# Side-chain replacements in a minibinder against an HPr family phosphocarrier protein

The target is an HPr family phosphocarrier protein from Planctomycetota.

Target sequence: MAAAPPPIREVELELGNRHGLHLRPATRFAQEAMRWKSEVRVSADGTEVNGKSILMLTSLAAERGTRLRVRAEGEDAADCLAALEALVRSRFGEEPPSAAGETSPAGGA

Starting binder sequence: NNRYEIILEIIIKIVSILRKKLASESEDVARLIKKIERLIIRILNNDDDEEIEKLLDELFSVVEELVEENGDKDLEDLFKFLKKLRN

Backbone model:
């Protein structure tokens, strides 16, 4: 039945990657969000945008250290938010400065 | 590698400026913008230079359509600059 409202989940995450929410992180975030049925909203500094839009995400101009509020609304909201949280905490797959620079980048080739 | 990222960043700025100048976003504009975003994703996830160039050709065609139908002289000039940068 459509009588019950869809679940809403929200977390606050700090951007830790060097250049913040620029083109590649925004793209990765949007791609991950697109895998889920939930609506995704991302807020920074009082501005809220669609988390499935690269253009809207980059428009936040969120820098390293900015606290993002990520809200997911839908039947898969909890799993969606967990995936997005993991992405942000992993700095969008960007390697940490010291440890990761010594690892072979091309998968051992 | 990162030369494509510079091109893509400029395209992002062109679309952002265009959206701010529009009083409302028509269905046609929204459709073109979504197509632009999908092409950006495909380019950034590709490691084949020949395929990337084909995707860039398509992207430029879509951005040109957006700017010609919805932009102004400043945006047209910016897009012409981008074309020179690519070449």
């Amino acid at each position: 039945m459509a009588a019950a409202p869809p679940p809403i989940r929200e977390v606050e995450l700090e951007l830790g990657n060097r250049h913040g929410l620029h083109l590649r992180p925004a793209t990765r975030f949007a791609q991950e969000a697109m895998r889920w049925k939930s609506e995704v909203r991302v807020s920074a500094d009082g501005t809220e945008v669609n988390g499935k839009s690269i253009l809207m995400l980059t428009s936040l101009a969120a820098e390293r250290g900015t606290r993002l509020r990520v809200r997911a609304e839908g039947e898969d909201a909890a799993d969606c938010l967990a995936a997005l949280e993991a992405l942000v905490r992993s700095r969008f797959g960007e390697e940490p400065p010291s440890a990761a620079g010594e690892t072979s980048p091309a998968g051992g080739a | 590698n990162n030369r494509y990222e510079i091109i893509l960043e400029i395209i992002i700025k062109i679309v952002s400026i265009l959206r701010k100048k529009l009083a409302s976003e028509s269905e046609d504009v929204a459709r073109l913008i979504k197509k632009i975003e999908r092409l950006i994703i495909r380019i950034l996830n590709n490691d084949d230079d020949e395929e990337i160039e084909k995707l860039l050709d398509e992207l430029f065609s879509v951005v040109e359509e957006l700017v010609e139908e919805n932009g102004d002289k400043d945006l047209e000039d910016l897009f012409k600059f981008l074309k020179k940068l690519r070449n």

All structures and binding changes described here are computed predictions, not measurements.

## Round 1

With V15I/I40L/N45L, predicted affinity falls sharply relative to the starting design, the initial reference. In that design, binder Val15 (helix 1) packs against target Leu55. On helix 2, Ile40 grazes target Leu23, Thr27 and Ile54, while Asn45 hydrogen-bonds to target Gln31. Leucine cannot make that bond, but the variant has no reliable modelled pose, so the cause remains open.

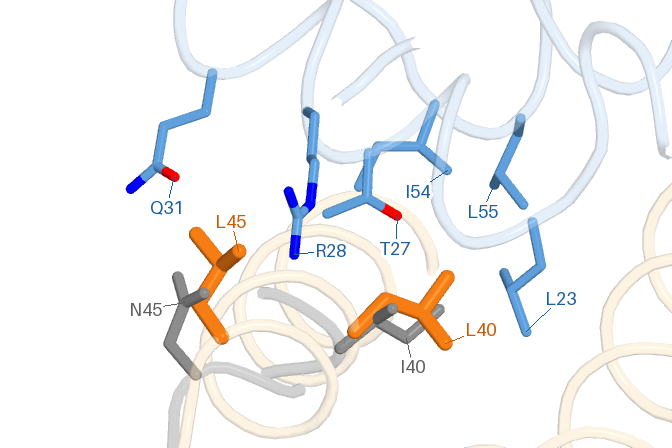
I40L and N45L near target Thr27, Gln31 and Ile54, with old side chains gray, new ones orange and target residues blue. Dashes in these pictures mark polar contacts in a single prediction; the discussion ignores those that don't recur across predictions.

## Round 2

E37V/I40M/I41M, all on helix 2, is strongly disfavored by the calculation. In the reference, binder Glu37 hydrogen-bonds to target Ser53 and the backbone of Ile54 and Leu55, while binder Ile41 packs against target Gln31, Met34 and Ile54. The variant cannot be placed with confidence. Valine has no side-chain oxygen to accept those bonds, a plausible liability, although the methionines may also contribute.

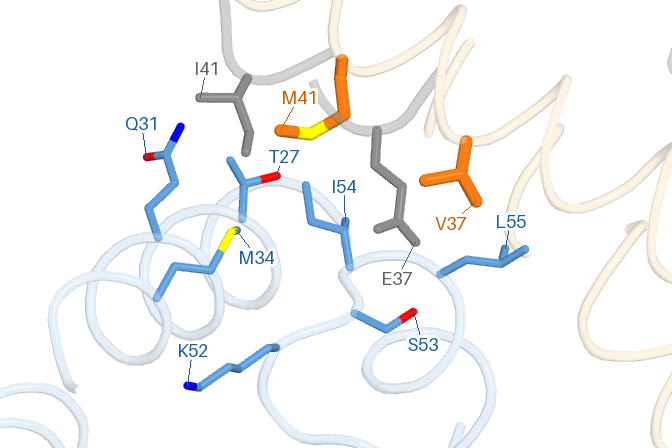
E37V and I41M with target Gln31, Met34, Ser53, Ile54 and Leu55.

## Round 3

E9Y/I12L/L44D is predicted to diminish binding greatly. Binder Glu9, Ile12 and Leu44 all rest on target Leu23 in the reference, with Ile12 also reaching target Leu55 and Leu44 reaching target Thr27. No dependable pose emerges for the variant. Burying a charged aspartate against a leucine is likely to be costly, though its effect is not isolated here.

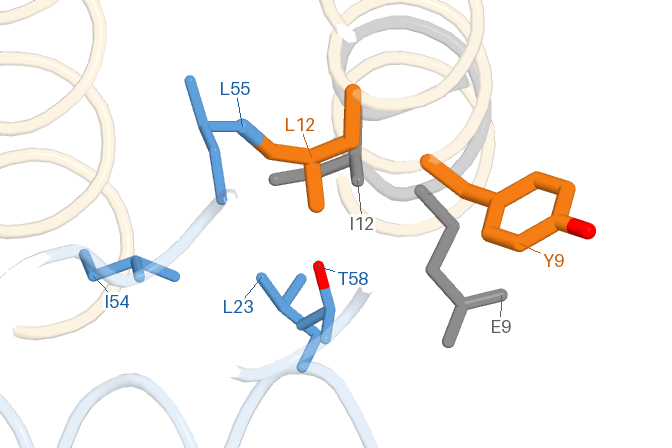
I12L and E9Y with target Leu23, Ile54, Leu55 and Thr58.

## Round 4

Predicted affinity falls with E5G/I12V/E37D. On helix 1, binder Glu5 forms a salt bridge with target Arg24, whereas glycine only brushes target Leu23. The smaller binder Val12 leaves target Leu23 and packs against Leu55 and Thr58. Binder Asp37 keeps the glutamate's hydrogen bonds.

The pose shifts, so that binder Arg19 bonds to target Ser59 and binder Ile36 meets target Leu55, while binder Leu8 and Ile41 lose target Leu23 and Gln31, respectively. The missing salt bridge and thinner cover over Leu23 may outweigh these gains.

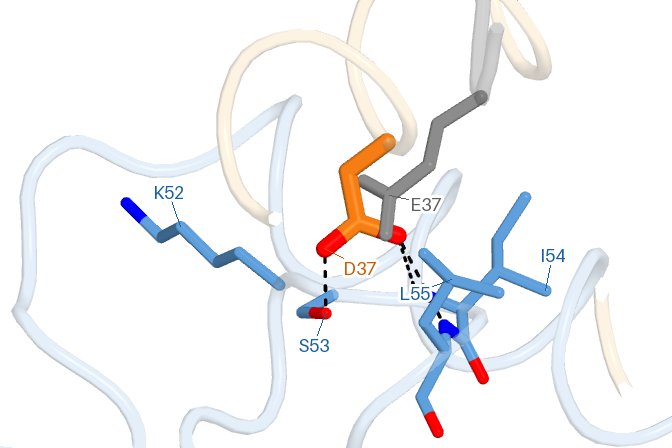
E37D with target Lys52, Ser53, Ile54 and Leu55.

## Round 5

The calculation heavily disfavors E5Q/L8R/E9Q, all on helix 1. The variant lacks a credible pose, so any explanation rests on the reference. Glutamine at binder position 5 removes the charge that pairs with target Arg24, and arginine replaces binder Leu8, which packs on target Leu23. Together the replacements make this stretch more positive, which probably suits neither target residue.

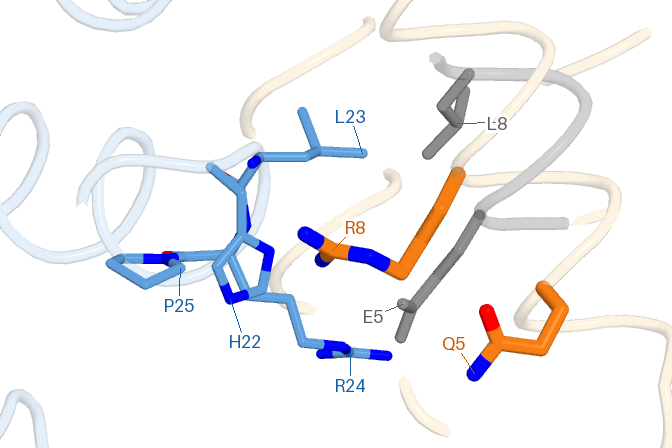
L8R and E5Q near target Leu23 and Arg24, with the variant laid onto the earlier design's pose.

## Round 6

L8M/V15S/I41W brings a steep fall in predicted affinity. Binder Leu8, Val15 and Ile41 normally cover target Leu23, Leu55 and the area around Met34, respectively. Serine offers little hydrophobic surface, and tryptophan may be too bulky, but the variant's placement is too uncertain to test either idea.

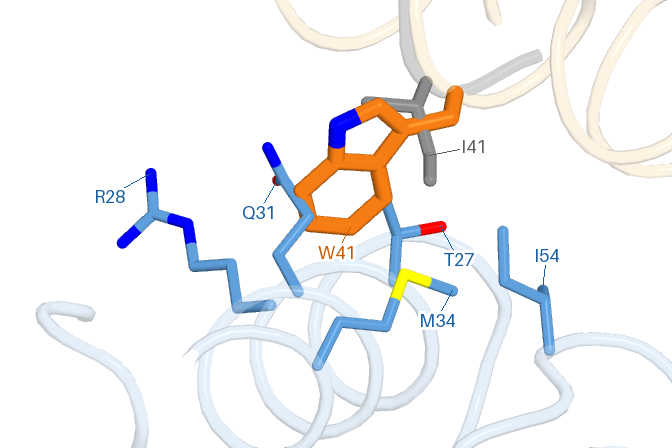
I41W near target Gln31, Met34 and Ile54, with the variant laid onto the earlier design's pose.

## Round 7

E37D/I41F is predicted to diminish binding. Binder Asp37 again preserves the hydrogen bonds, though it stops packing against target Ile54. Binder Phe41 retains target Gln31 and Ile54 but trades Met34 for Thr27. Added contacts from binder Ile12 to target Thr58 and from binder Ile40 to target Leu55 do not compensate. A flat ring may fit this surface less well than branched isoleucine.

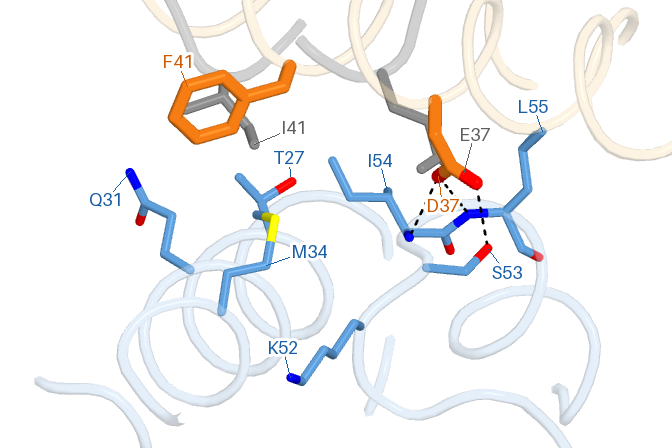
E37D and I41F with target Thr27, Gln31, Met34, Ser53, Ile54 and Leu55.

## Round 8

E9T/I12L/E37D is favored by the calculation and becomes the reference. Binder Thr9 makes only marginal contact with target Leu23, where the glutamate packed, but binder Glu5 now packs there. Binder Leu12 moves from target Leu23 to Ile54 while keeping Leu55. Binder Asp37 holds the bonds to target Ser53 and the Ile54 and Leu55 backbone, and binder Asn45 loses its bond to target Gln31.

A shorter acid and a reshaped hydrophobic neighbor may seat the helices better. Both I12L and E37D also occur in disfavored variants, however, so the credit belongs to the combination.

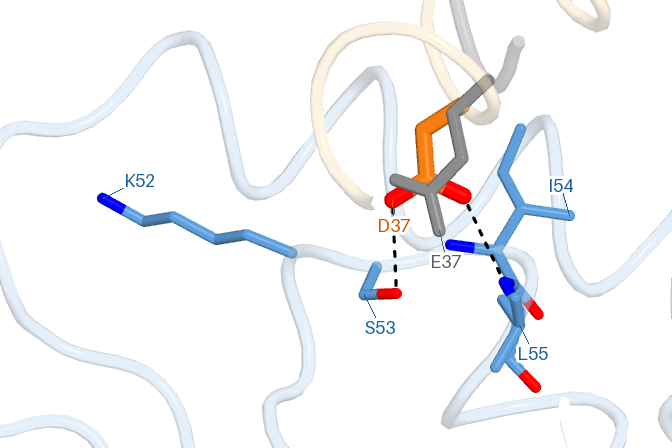
E37D beside target Lys52, Ser53, Ile54 and Leu55.

## Round 9

Predicted affinity drops markedly with L12I/L44Q. The restored binder Ile12 packs against target Leu23, Leu55 and Thr58, giving up Ile54. Binder Gln44 keeps target Leu23 but loses Thr27, and binder Ile36 and Asp37 gain contact with target Leu55. A polar amide is probably a poor substitute for leucine on this patch, consistent with round 3, although the reversal at position 12 may share responsibility.

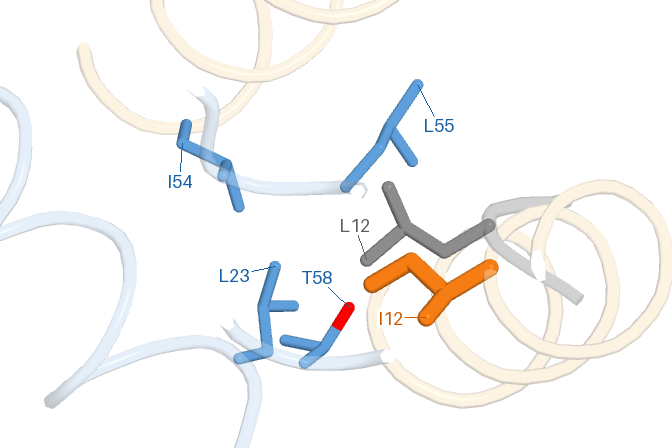
L12I with target Leu23, Ile54, Leu55 and Thr58.

## Round 10

E5D/K83L is predicted to boost binding, and it is carried forward on top of E9T/I12L/E37D as the new reference. Binder Asp5 packs on target Leu23 and forms a salt bridge with Arg24, just as the glutamate does. Position 83, on binder helix 4, has no persistent target contact as either lysine or leucine. The contacts therefore do not explain the gain. A less flexible salt bridge or an effect on the binder's own fold is conceivable.

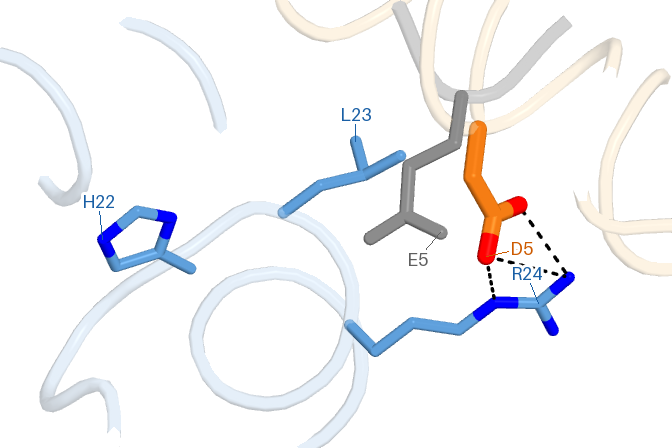
E5D with target His22, Leu23 and Arg24.

## Round 11

S16F/L44M is strongly disfavored by the calculation. On helix 1, binder Ser16 only skims target Leu55 and Ser59, whereas phenylalanine packs against Ser59. Binder Met44 keeps target Leu23 and Thr27 and extends to Arg24. Binder Leu12 also picks up target Ile54, and binder Asn45 regains its bond to target Gln31. Added contact evidently need not mean a better fit: the ring may crowd a polar site, or flexible methionine may sit less snugly than leucine.

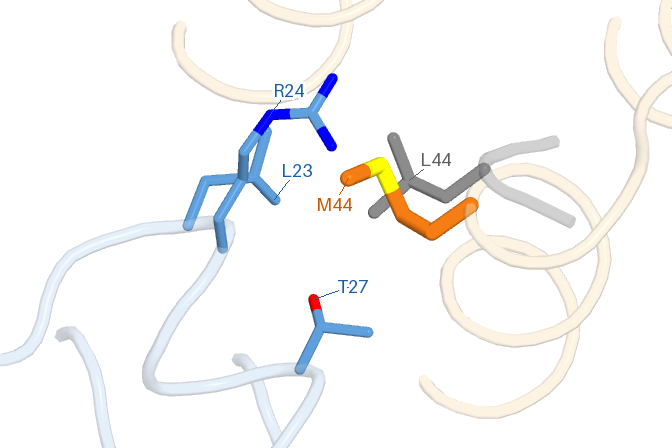
L44M with target Leu23, Arg24 and Thr27.

## Round 12

With I41F/E53R, predicted affinity falls steeply. Binder Phe41 touches the same target residues as isoleucine, namely Gln31, Met34 and Ile54. Binder position 53, on helix 3, stays clear of the target with either charge. The contacts leave the loss unexplained, though the ring's shape is a suspect after round 7, and the charge reversal could act indirectly.

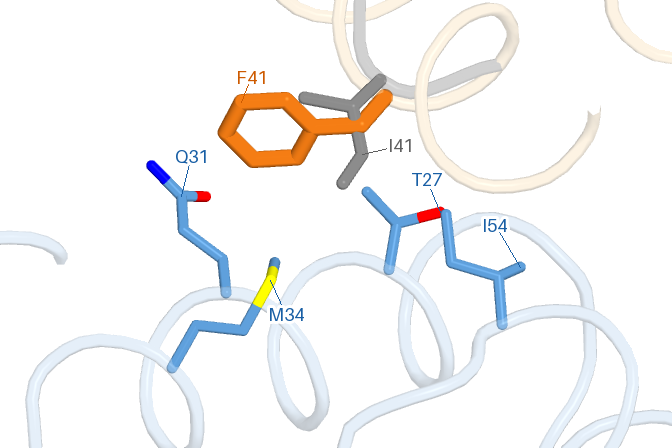
I41F with target Thr27, Gln31, Met34 and Ile54.

## Round 13

R19H/N45P leaves predicted affinity essentially unchanged, and the reference stands. On helix 1, binder His19 packs against target Met56 as the arginine does, suggesting that this contact needs some bulk more than a full charge. Binder Asn45 has only a glancing contact with target Gln31, and proline has no steady one. Proline often disrupts helices, but may be tolerated here because it lies near the end of helix 2.

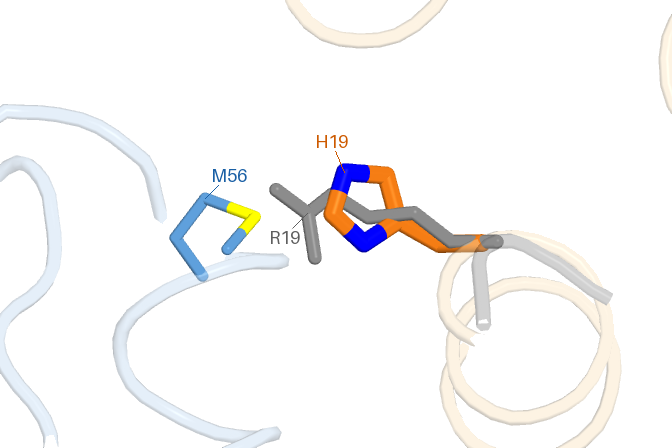
R19H with target Met56.

## Round 14

The calculation disfavors I40A/L44M. Binder Ile40 packs on target Ile54, which alanine scarcely reaches. Binder Met44 again adds target Arg24, and the bond from binder Asn45 to target Gln31 returns. Meanwhile binder Ile33, Asp37 and Ile41 lose their packing on target Leu55, Ile54 and Gln31, respectively. This pattern suggests that helix 2 sits more loosely, though neither replacement is tested alone.

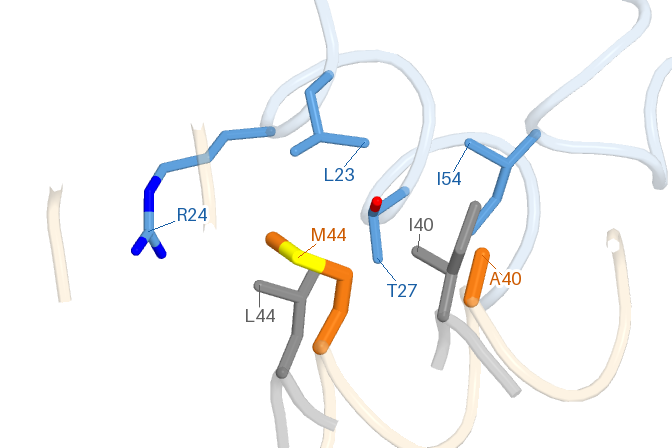
L44M and I40A with target Leu23, Arg24, Thr27 and Ile54.

## Round 15

R38M/I41F is predicted to diminish binding substantially. Binder position 38, on helix 2, makes no lasting target contact before or after. As in round 7, binder Phe41 exchanges target Met34 for Thr27, and here binder Asp37 gains packing on target Leu55. Because Phe41 keeps Met34 in round 12 and still fares poorly, a general mismatch of shape is a likelier explanation than that one lost contact.

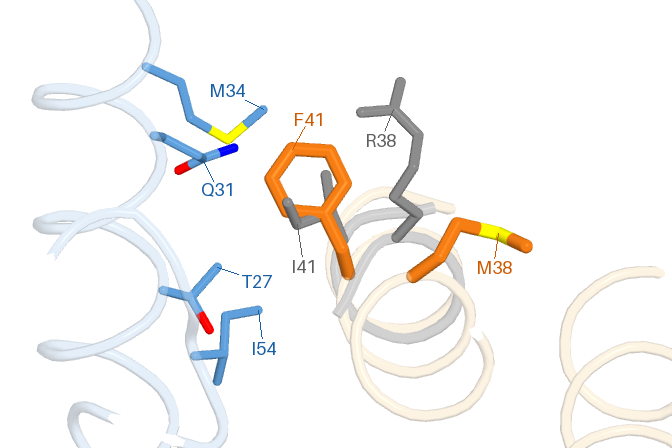
I41F and R38M with target Thr27, Gln31, Met34 and Ile54.

## Round 16

N1S/S16F/I41F produces a large fall in predicted affinity. At the binder's N terminus, Ser1 just brushes target Arg24, where asparagine has no stable contact. Binder Phe16 again lies against target Ser59, while binder Phe41 keeps target Gln31 and Met34 but loses Ile54. Target Leu55 gains binder Asp37 and loses binder Ile33. The two rings may hinder close seating of the helices, but their effects cannot be separated.

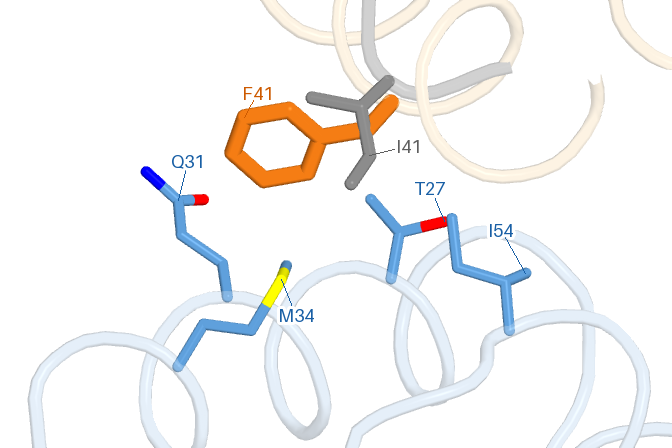
I41F beside target Thr27, Gln31, Met34 and Ile54.

## The best design and what the target favors

The best design is the round 10 reference, which carries E5D/E9T/I12L/E37D/K83L. Its modelled interface is confident, and its predicted affinity is far above that of the starting design.

Final binder sequence: NNRYDIILTIILKIVSILRKKLASESEDVARLIKKIDRLIIRILNNDDDEEIEKLLDELFSVVEELVEENGDKDLEDLFKFLLKLRN

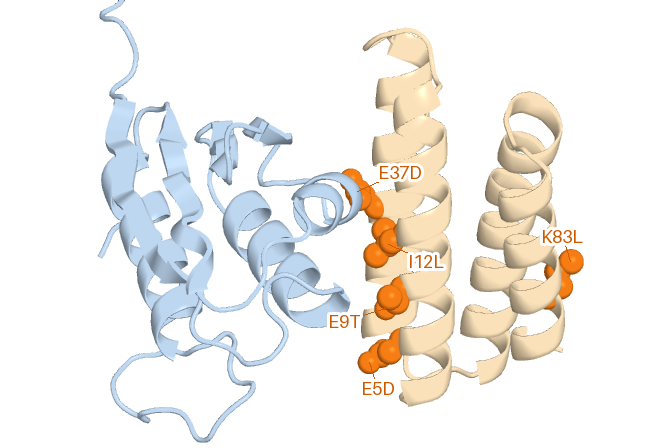
The final complex, with the target pale blue, the binder pale orange and side chains that differ from the start as orange spheres.

The predictions favor an aliphatic binder face on helices 1 and 2, anchored by two acidic residues. Binder position 5 pairs with target Arg24, and position 37 accepts hydrogen bonds from target Ser53 and the backbone of Ile54 and Leu55. The best design has aspartate at both, and every variant that removes either charge is disfavored.

On helix 1, binder Leu8 covers target Leu23, Leu12 meets target Leu55 and Thr58, and Val15 adds to the cover on Leu55. On helix 2, binder Ile33 packs on target Leu55 and Met56, Ile40 on target Ile54, Ile41 on target Gln31, Met34 and Ile54, and Leu44 on target Leu23 and Thr27. Binder position 19, against target Met56, appears to accept arginine or histidine, and the hydrogen bond from position 45 appears dispensable.

Since replacements are always tested in groups, the cautions are inferences. The predictions argue most consistently against replacing binder Ile41, especially with an aromatic residue, or Leu44, whether with a polar residue or methionine. They also discourage phenylalanine at binder position 16, alanine at 40 and added positive charge near target Leu23 and Arg24.